Biochemist: A tyrosine on the last helix of our target, a DUF4238 domain-containing protein from Pseudomonadota, lies amid the site this minibinder covers.

The target sequence is: MTVLPRLILLHKQATSGRVRFLCPGSGVVAFKPLPALSALRDEDYSPTIQFHPTAVVREAEIQLGLAEGAIEPVADFQAWVDTPEGDLPVLLAAFVGIDPPFAAAERIHARFIAITESRQLSELERNLLRRAYEHVLG

The starting binder is: NELENLFKLLDMFDADIAEYILDEYIDDGYDDPEIINFMRSLIKKKERQGGGSSRRRQRLRRYRRLRRQ

Here is the predicted structure of the unmutated complex.
Amino acid sequence: MTVLPRLILLHKQATSGRVRFLCPGSGVVAFKPLPALSALRDEDYSPTIQFHPTAVVREAEIQLGLAEGAIEPVADFQAWVDTPEGDLPVLLAAFVGIDPPFAAAERIHARFIAITESRQLSELERNLLRRAYEHVLG
Amino acid sequence: NELENLFKLLDMFDADIAEYILDEYIDDGYDDPEIINFMRSLIKKKERQGGGSSRRRQRLRRYRRLRRQ
């Protein structure tokens, strides 16, 4: 069974380096919660399976009502979540543009959060955000 | 409590990123000097324990300077 990847979606402001994460509902892995009993695999877990991010990025643009090219994949980031149905890859992608697409987020009842606003997230998702934040600031 | 939450967040990161997050928190309006000074002392202790990257720290400090201009 092939499991489709999920995305963490972020905006990094070029001048300030300020990072905001799209938070649909209560989580940051778009666009629905991770399954119950999920656990984040270690950072050195690196199966040889490759995923092409273009398809999942396009689906994210469609769900947000954004034009093609509004979201770009962030290279060299991949996390794995152990779920009851198998390993789930989590990729990283960033919104193109000077500002976050706040109106698009509002249309789907999502919001952008800074790393300082992550206290409501599960430990799994806080660790995913830690990795993503370190990656884009890196 | 808010102090505990901030501590947990900063503790997740190396000292260079923790310093950057604390500065972002202050820029967003947090201004309790006792808590800020406490958190800076914890970050300094993390640096002594081998936390962070010198090159990344310089880049993050440049971001902050540009944002404040």

How do they meet?

Structural biologist: Every structure and outcome here is computed, with no binding measurements behind it. That tyrosine, target Y133, lies against binder F13, I17 and I21. Binder helix 1 covers target I115 and T116, while helices 2 and 4 reach target S16, R18 and L137.

Biochemist: Substitutions refer to the binder, and each mutant is compared with the parent sequence, the best so far. What about R59L+R67Y?

Structural biologist: In helix 4, R59 hydrogen-bonds to the backbone of target L137 and G138, and R67 rests on target S16. The modelled interface deteriorates sharply. No reliable pose emerges, though leucine's inability to make those hydrogen bonds may contribute.

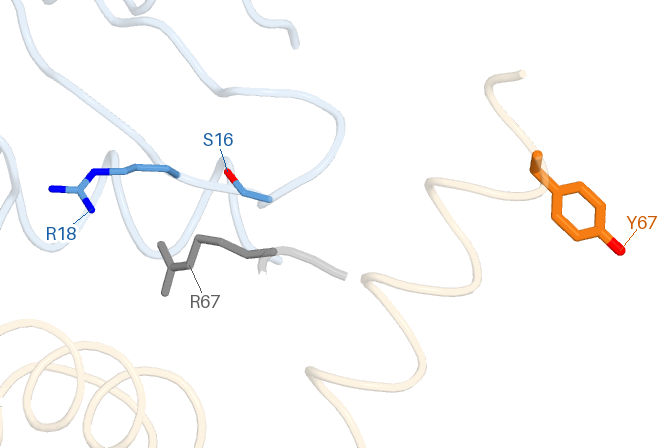
R67Y overlaid on the parent pose near target S16 and R18, with the old side chain gray, the new one orange and target residues blue. Throughout, dashed lines are the polar contacts of just the one model drawn; only those that persist from model to model count as bonds in the text.

Biochemist: And E24Y+L60V?

Structural biologist: E24 forms a salt bridge with target R18, and L60 contacts target L137. The mutant is predicted to bind far more weakly. Its placement is uncertain; losing a charge pair and shortening a hydrophobic side chain could both matter.

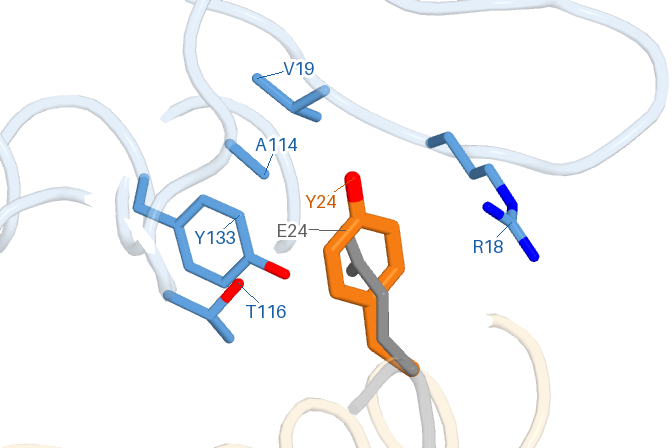
E24Y with target R18, T116 and Y133.

Biochemist: What does N1S+L66A+R67D do?

Structural biologist: N1 has no stable partner, L66 grazes target T15, and R67 sits near the likewise positive target R18. The modelled interface improves, making this the parent sequence. D67 still touches target S16, and binder Y20 gains a hydrogen bond to the target R18 backbone. Reduced repulsion might help, but the substitutions are not separated.

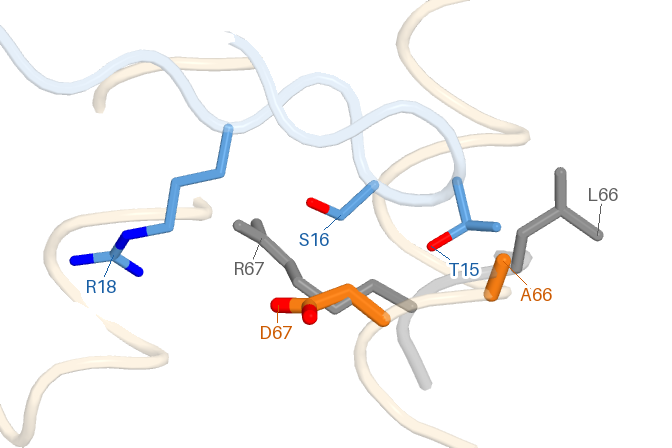
R67D and L66A with target T15, S16 and R18.

Biochemist: How about F13R+Y25L+R59Y?

Structural biologist: F13, in the loop after helix 1, lies against target R130, Y133 and E134. Y25 touches target T116, and R59 bonds to the target L137 backbone. The combination is predicted to impair binding. The binder adopts another pose, with R13 and Y59 unpartnered, perhaps because two anchors go together.

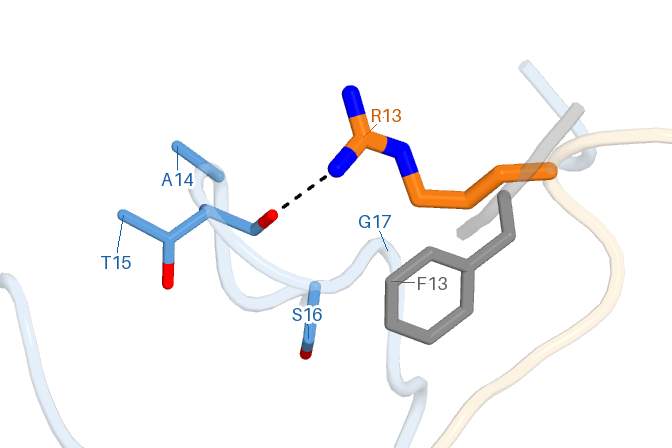
F13R with the binders overlaid, beside target A14 to G17.

Biochemist: Take I17L+R59L.

Structural biologist: I17, in helix 2, contacts target Y133, E134 and L137, while R59 holds that backbone bond. Predicted binding is much weaker. L17 misses target Y133, L59 finds no partner, and binder L60 leaves target L137. Altered branching and the missing hydrogen bond are both plausible causes.

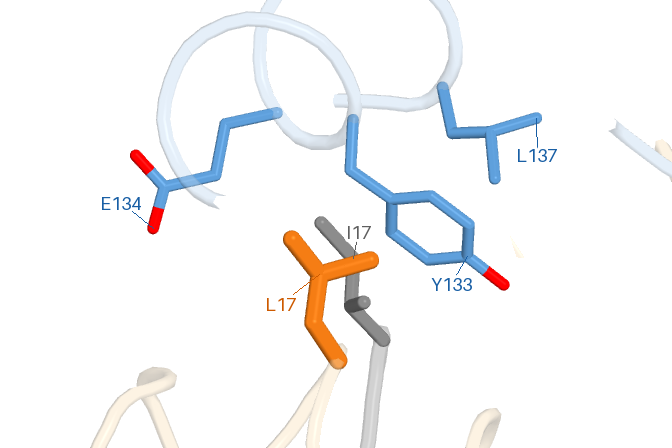
I17L with target Y133, E134 and L137.

Biochemist: What happens with K8E+Y20F?

Structural biologist: K8 has no lasting contact, while Y20 hydrogen-bonds to the backbone of target S16, G17 and R18. This mutant is predicted to bind more tightly and becomes the parent sequence. F20 settles against target G17 and L137, and binder R56 pairs with target E134. The ring may matter more than its hydroxyl, although E8, still unpartnered, also changes the overall charge.

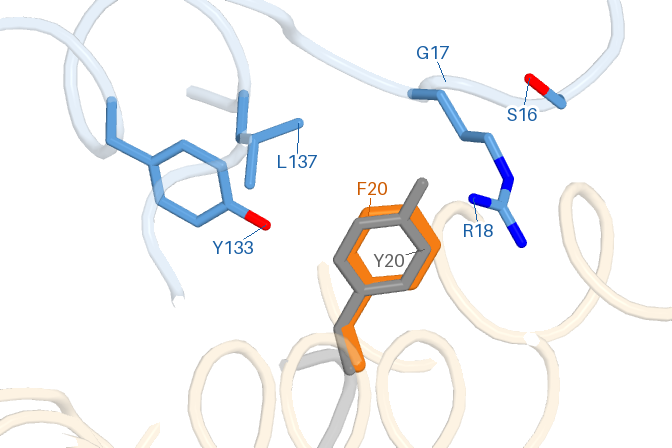
Y20F with target S16, G17, R18 and L137.

Biochemist: And F13T+D28I+R59E?

Structural biologist: F13 sits on target I115, R130 and Y133, D28 pairs with target R18, and R59 bonds to the backbone of target L137 and G138. The modelled interface deteriorates greatly. The pose changes and none of the replacements holds a contact, probably because aromatic packing and polar anchors disappear at once.

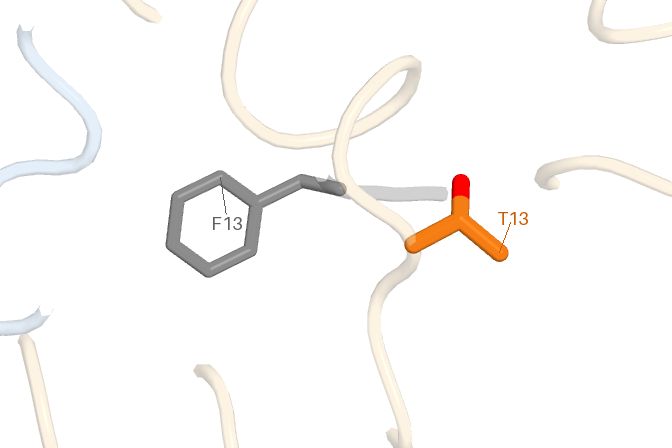
F13T with the binders overlaid and no target residue near enough to draw.

Biochemist: What about E2D+Y63Q?

Structural biologist: E2 brushes target R119, and Y63 lies along the target's T15, S16 and G17. Binding is predicted to weaken. D2 gains a salt bridge with target R119, but Q63 loses its hold, suggesting that this stretch favors a broad ring.

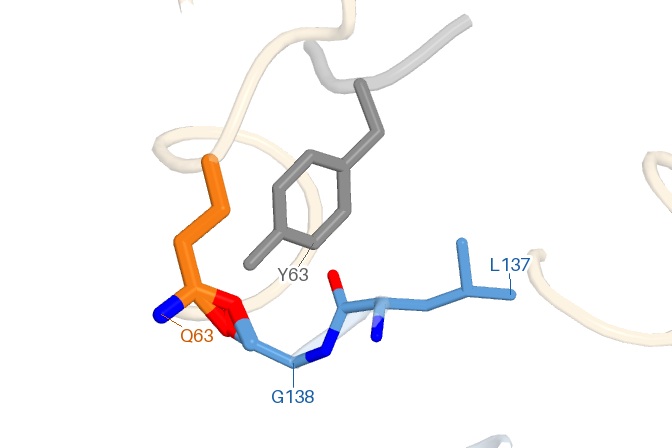
Y63Q with the binders overlaid, near target L137 and G138.

Biochemist: How does R40K+D67R fare?

Structural biologist: R40, in helix 3, has no steady partner, and D67 touches target S16. The pair is predicted to improve binding and is carried forward. Restored R67 hydrogen-bonds to the target S16 backbone and touches target R18 despite their like charges. Since mutants swapping in either direction come out ahead, charge at 67 cannot alone explain both results.

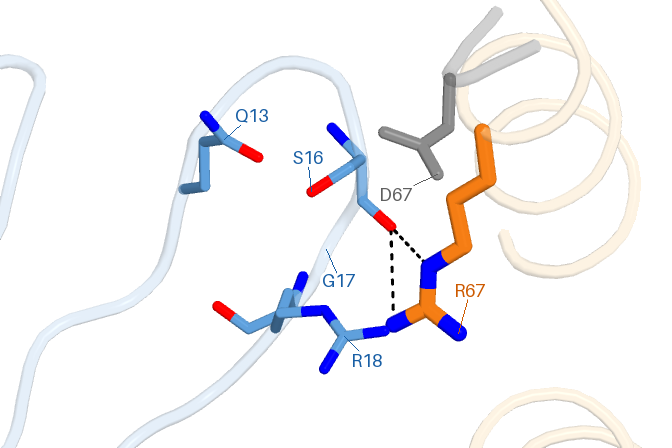
D67R with target S16, G17 and R18.

Biochemist: Consider L9T+F20L+R67Q.

Structural biologist: L9 covers target I115 and T116, F20 meets target L137, and R67 bonds to target S16. The mutant is predicted to bind much more weakly. T9 keeps only target I115, L20 scarcely reaches target L137, and Q67 disengages. Smaller side chains probably leave the interface underfilled.

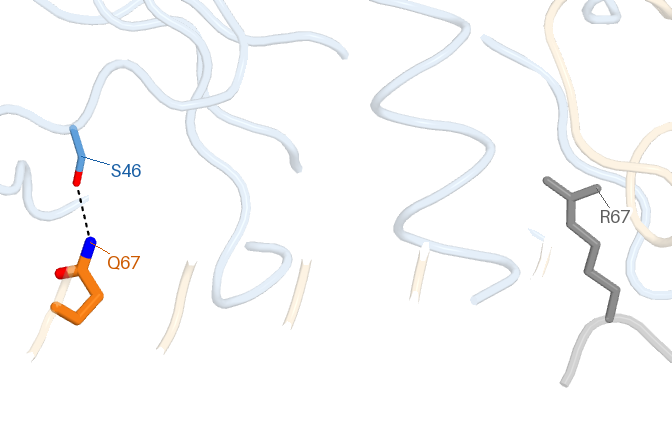
R67Q with the binders overlaid, near target S46.

Biochemist: And M12D+F20H+R59E?

Structural biologist: M12 rests on target N127 and R130, while F20 and R59 engage target L137. The modelled interface deteriorates markedly. The pose shifts: H20 bonds to the target G17 backbone, but D12 only skims target R130 and E59 has no partner. A new hydrogen bond apparently cannot offset those losses.

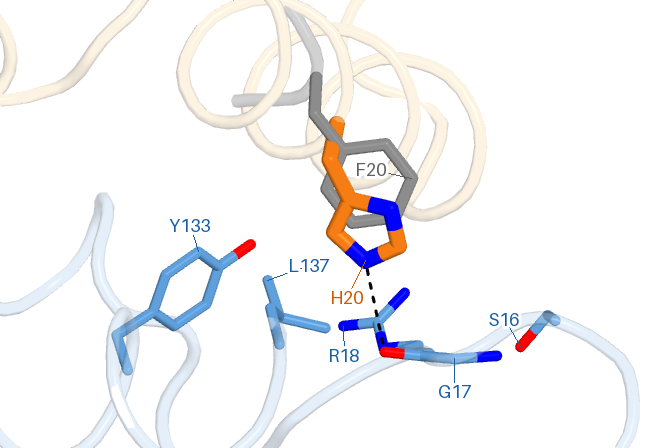
F20H with target G17, Y133 and L137.

Biochemist: What of F20L+I21V+Y25W?

Structural biologist: All are in helix 2: F20 on target L137, I21 on target I115 and Y133, and Y25 grazing target T116. They are predicted to impair binding severely. W25 meets target T116, but L20 makes only faint contact, V21 loses target I115, and binder D28 parts from target R18. Extra bulk at 25 seemingly cannot replace packing at 20 and 21.

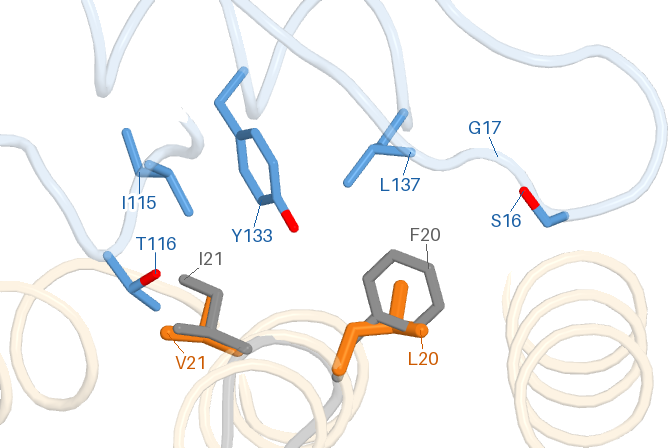
I21V and F20L with target I115, Y133 and L137.

Biochemist: What does F13I+I17M do?

Structural biologist: Both original residues contact target Y133 and E134, with F13 also on target R130 and I17 on target L137. Predicted binding falls steeply. M17 keeps its partners, whereas I13 retains only target R130. That points to the lost ring, without clearing methionine.

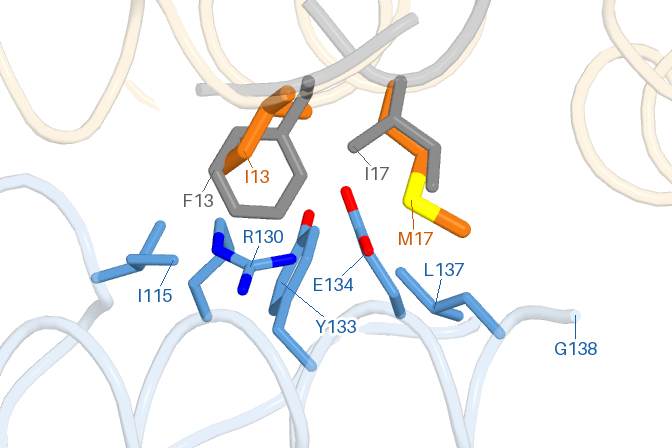
I17M and F13I with target R130, Y133, E134 and L137.

Biochemist: How about L9F+Y63H?

Structural biologist: L9 sits on target I115 and T116; Y63 hydrogen-bonds to target K12 and covers target T15 to G17. The modelled interface deteriorates. F9 trades target T116 for R126 and R130, while H63 bonds to the backbone of target T15 and G17 but loses K12. Binder E24 also loses its salt bridge, so the new rings may disturb the wider fit.

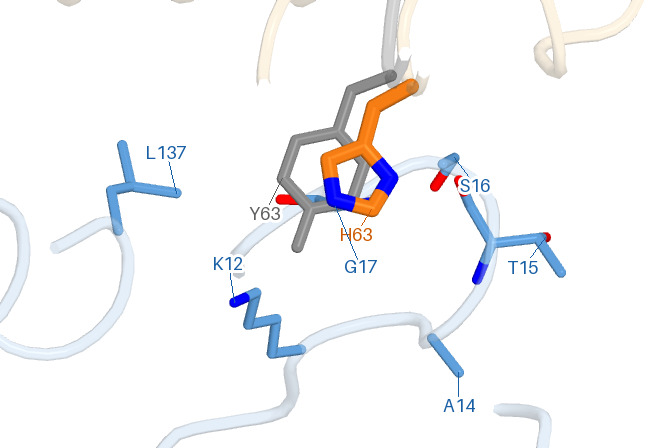
Y63H with target K12, T15, S16 and G17.

Biochemist: And F38M+E47R+R55E?

Structural biologist: These positions, in helices 3 and 4, have no steady contact with the target. The mutant is predicted to bind more tightly and becomes the parent sequence. The replacements find no partners either, so contacts do not explain the gain.

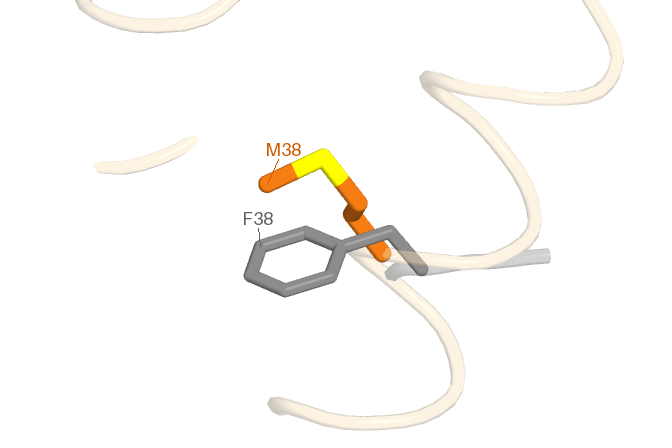
F38M, with no target residue near enough to draw.

Biochemist: What happens with N5D+L9G?

Structural biologist: In helix 1, N5 touches target R119, and L9 covers target I115 and T116. A large loss of binding is predicted. D5 moves to target R126, and G9 only brushes target R130. Glycine removes the hydrophobic side chain and may also loosen the helix.

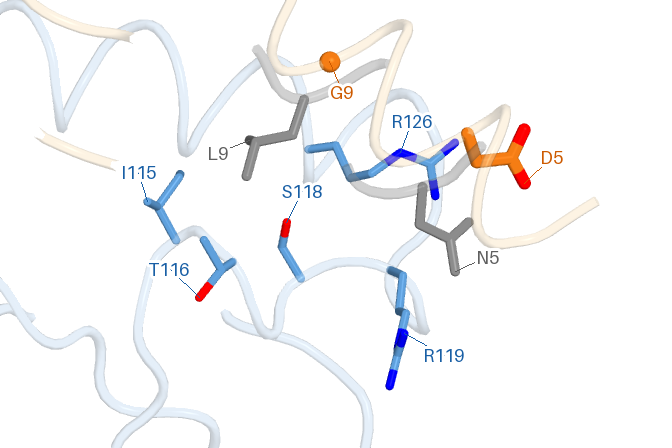
L9G and N5D with target I115, T116, R119 and R126.

Biochemist: And F13L+L60V?

Structural biologist: F13 spans target R130, Y133 and E134, and L60 meets target L137. The modelled interface deteriorates substantially. L13 loses target Y133, and V60 has no stable contact. Both stay hydrophobic, so size and shape probably matter too.

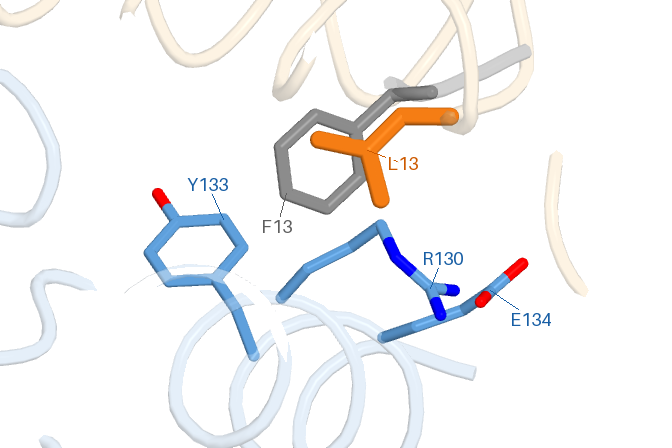
F13L with target R130, Y133 and E134.

Biochemist: Which design is best overall?

Structural biologist: The one carrying N1S+K8E+Y20F+F38M+R40K+E47R+R55E+L66A, with R67 restored. It is predicted to bind far more tightly than the starting binder, with a confidently modelled interface.

Its sequence is: SELENLFELLDMFDADIAEFILDEYIDDGYDDPEIINMMKSLIKKKRRQGGGSSERRQRLRRYRRARRQ

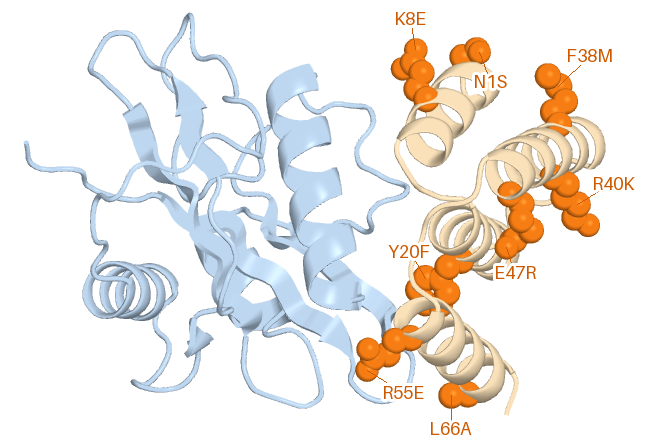
The final complex, with the target pale blue, the binder pale orange and side chains differing from the start as orange spheres.

Biochemist: So what does this target want from a binder?

Structural biologist: The predictions favor hydrophobic cover over target I115, Y133 and L137, supplied by binder L9, I17, I21 and L60, with phenylalanine at 13 and 20 and methionine at 12 alongside. Around that, they favor acidic binder residues at 24 and 28 facing target R18, arginine at 59 for the target L137 backbone, and tyrosine at 63 for target K12 and T15 to G17. Binder position 67 accommodates arginine or aspartate against target S16.

They disfavor shrinking the hydrophobic side chains, replacing the rings at 13, 20 or 63, and giving up R59. Every mutant combines substitutions, so these preferences are inferred from patterns, with no position isolated.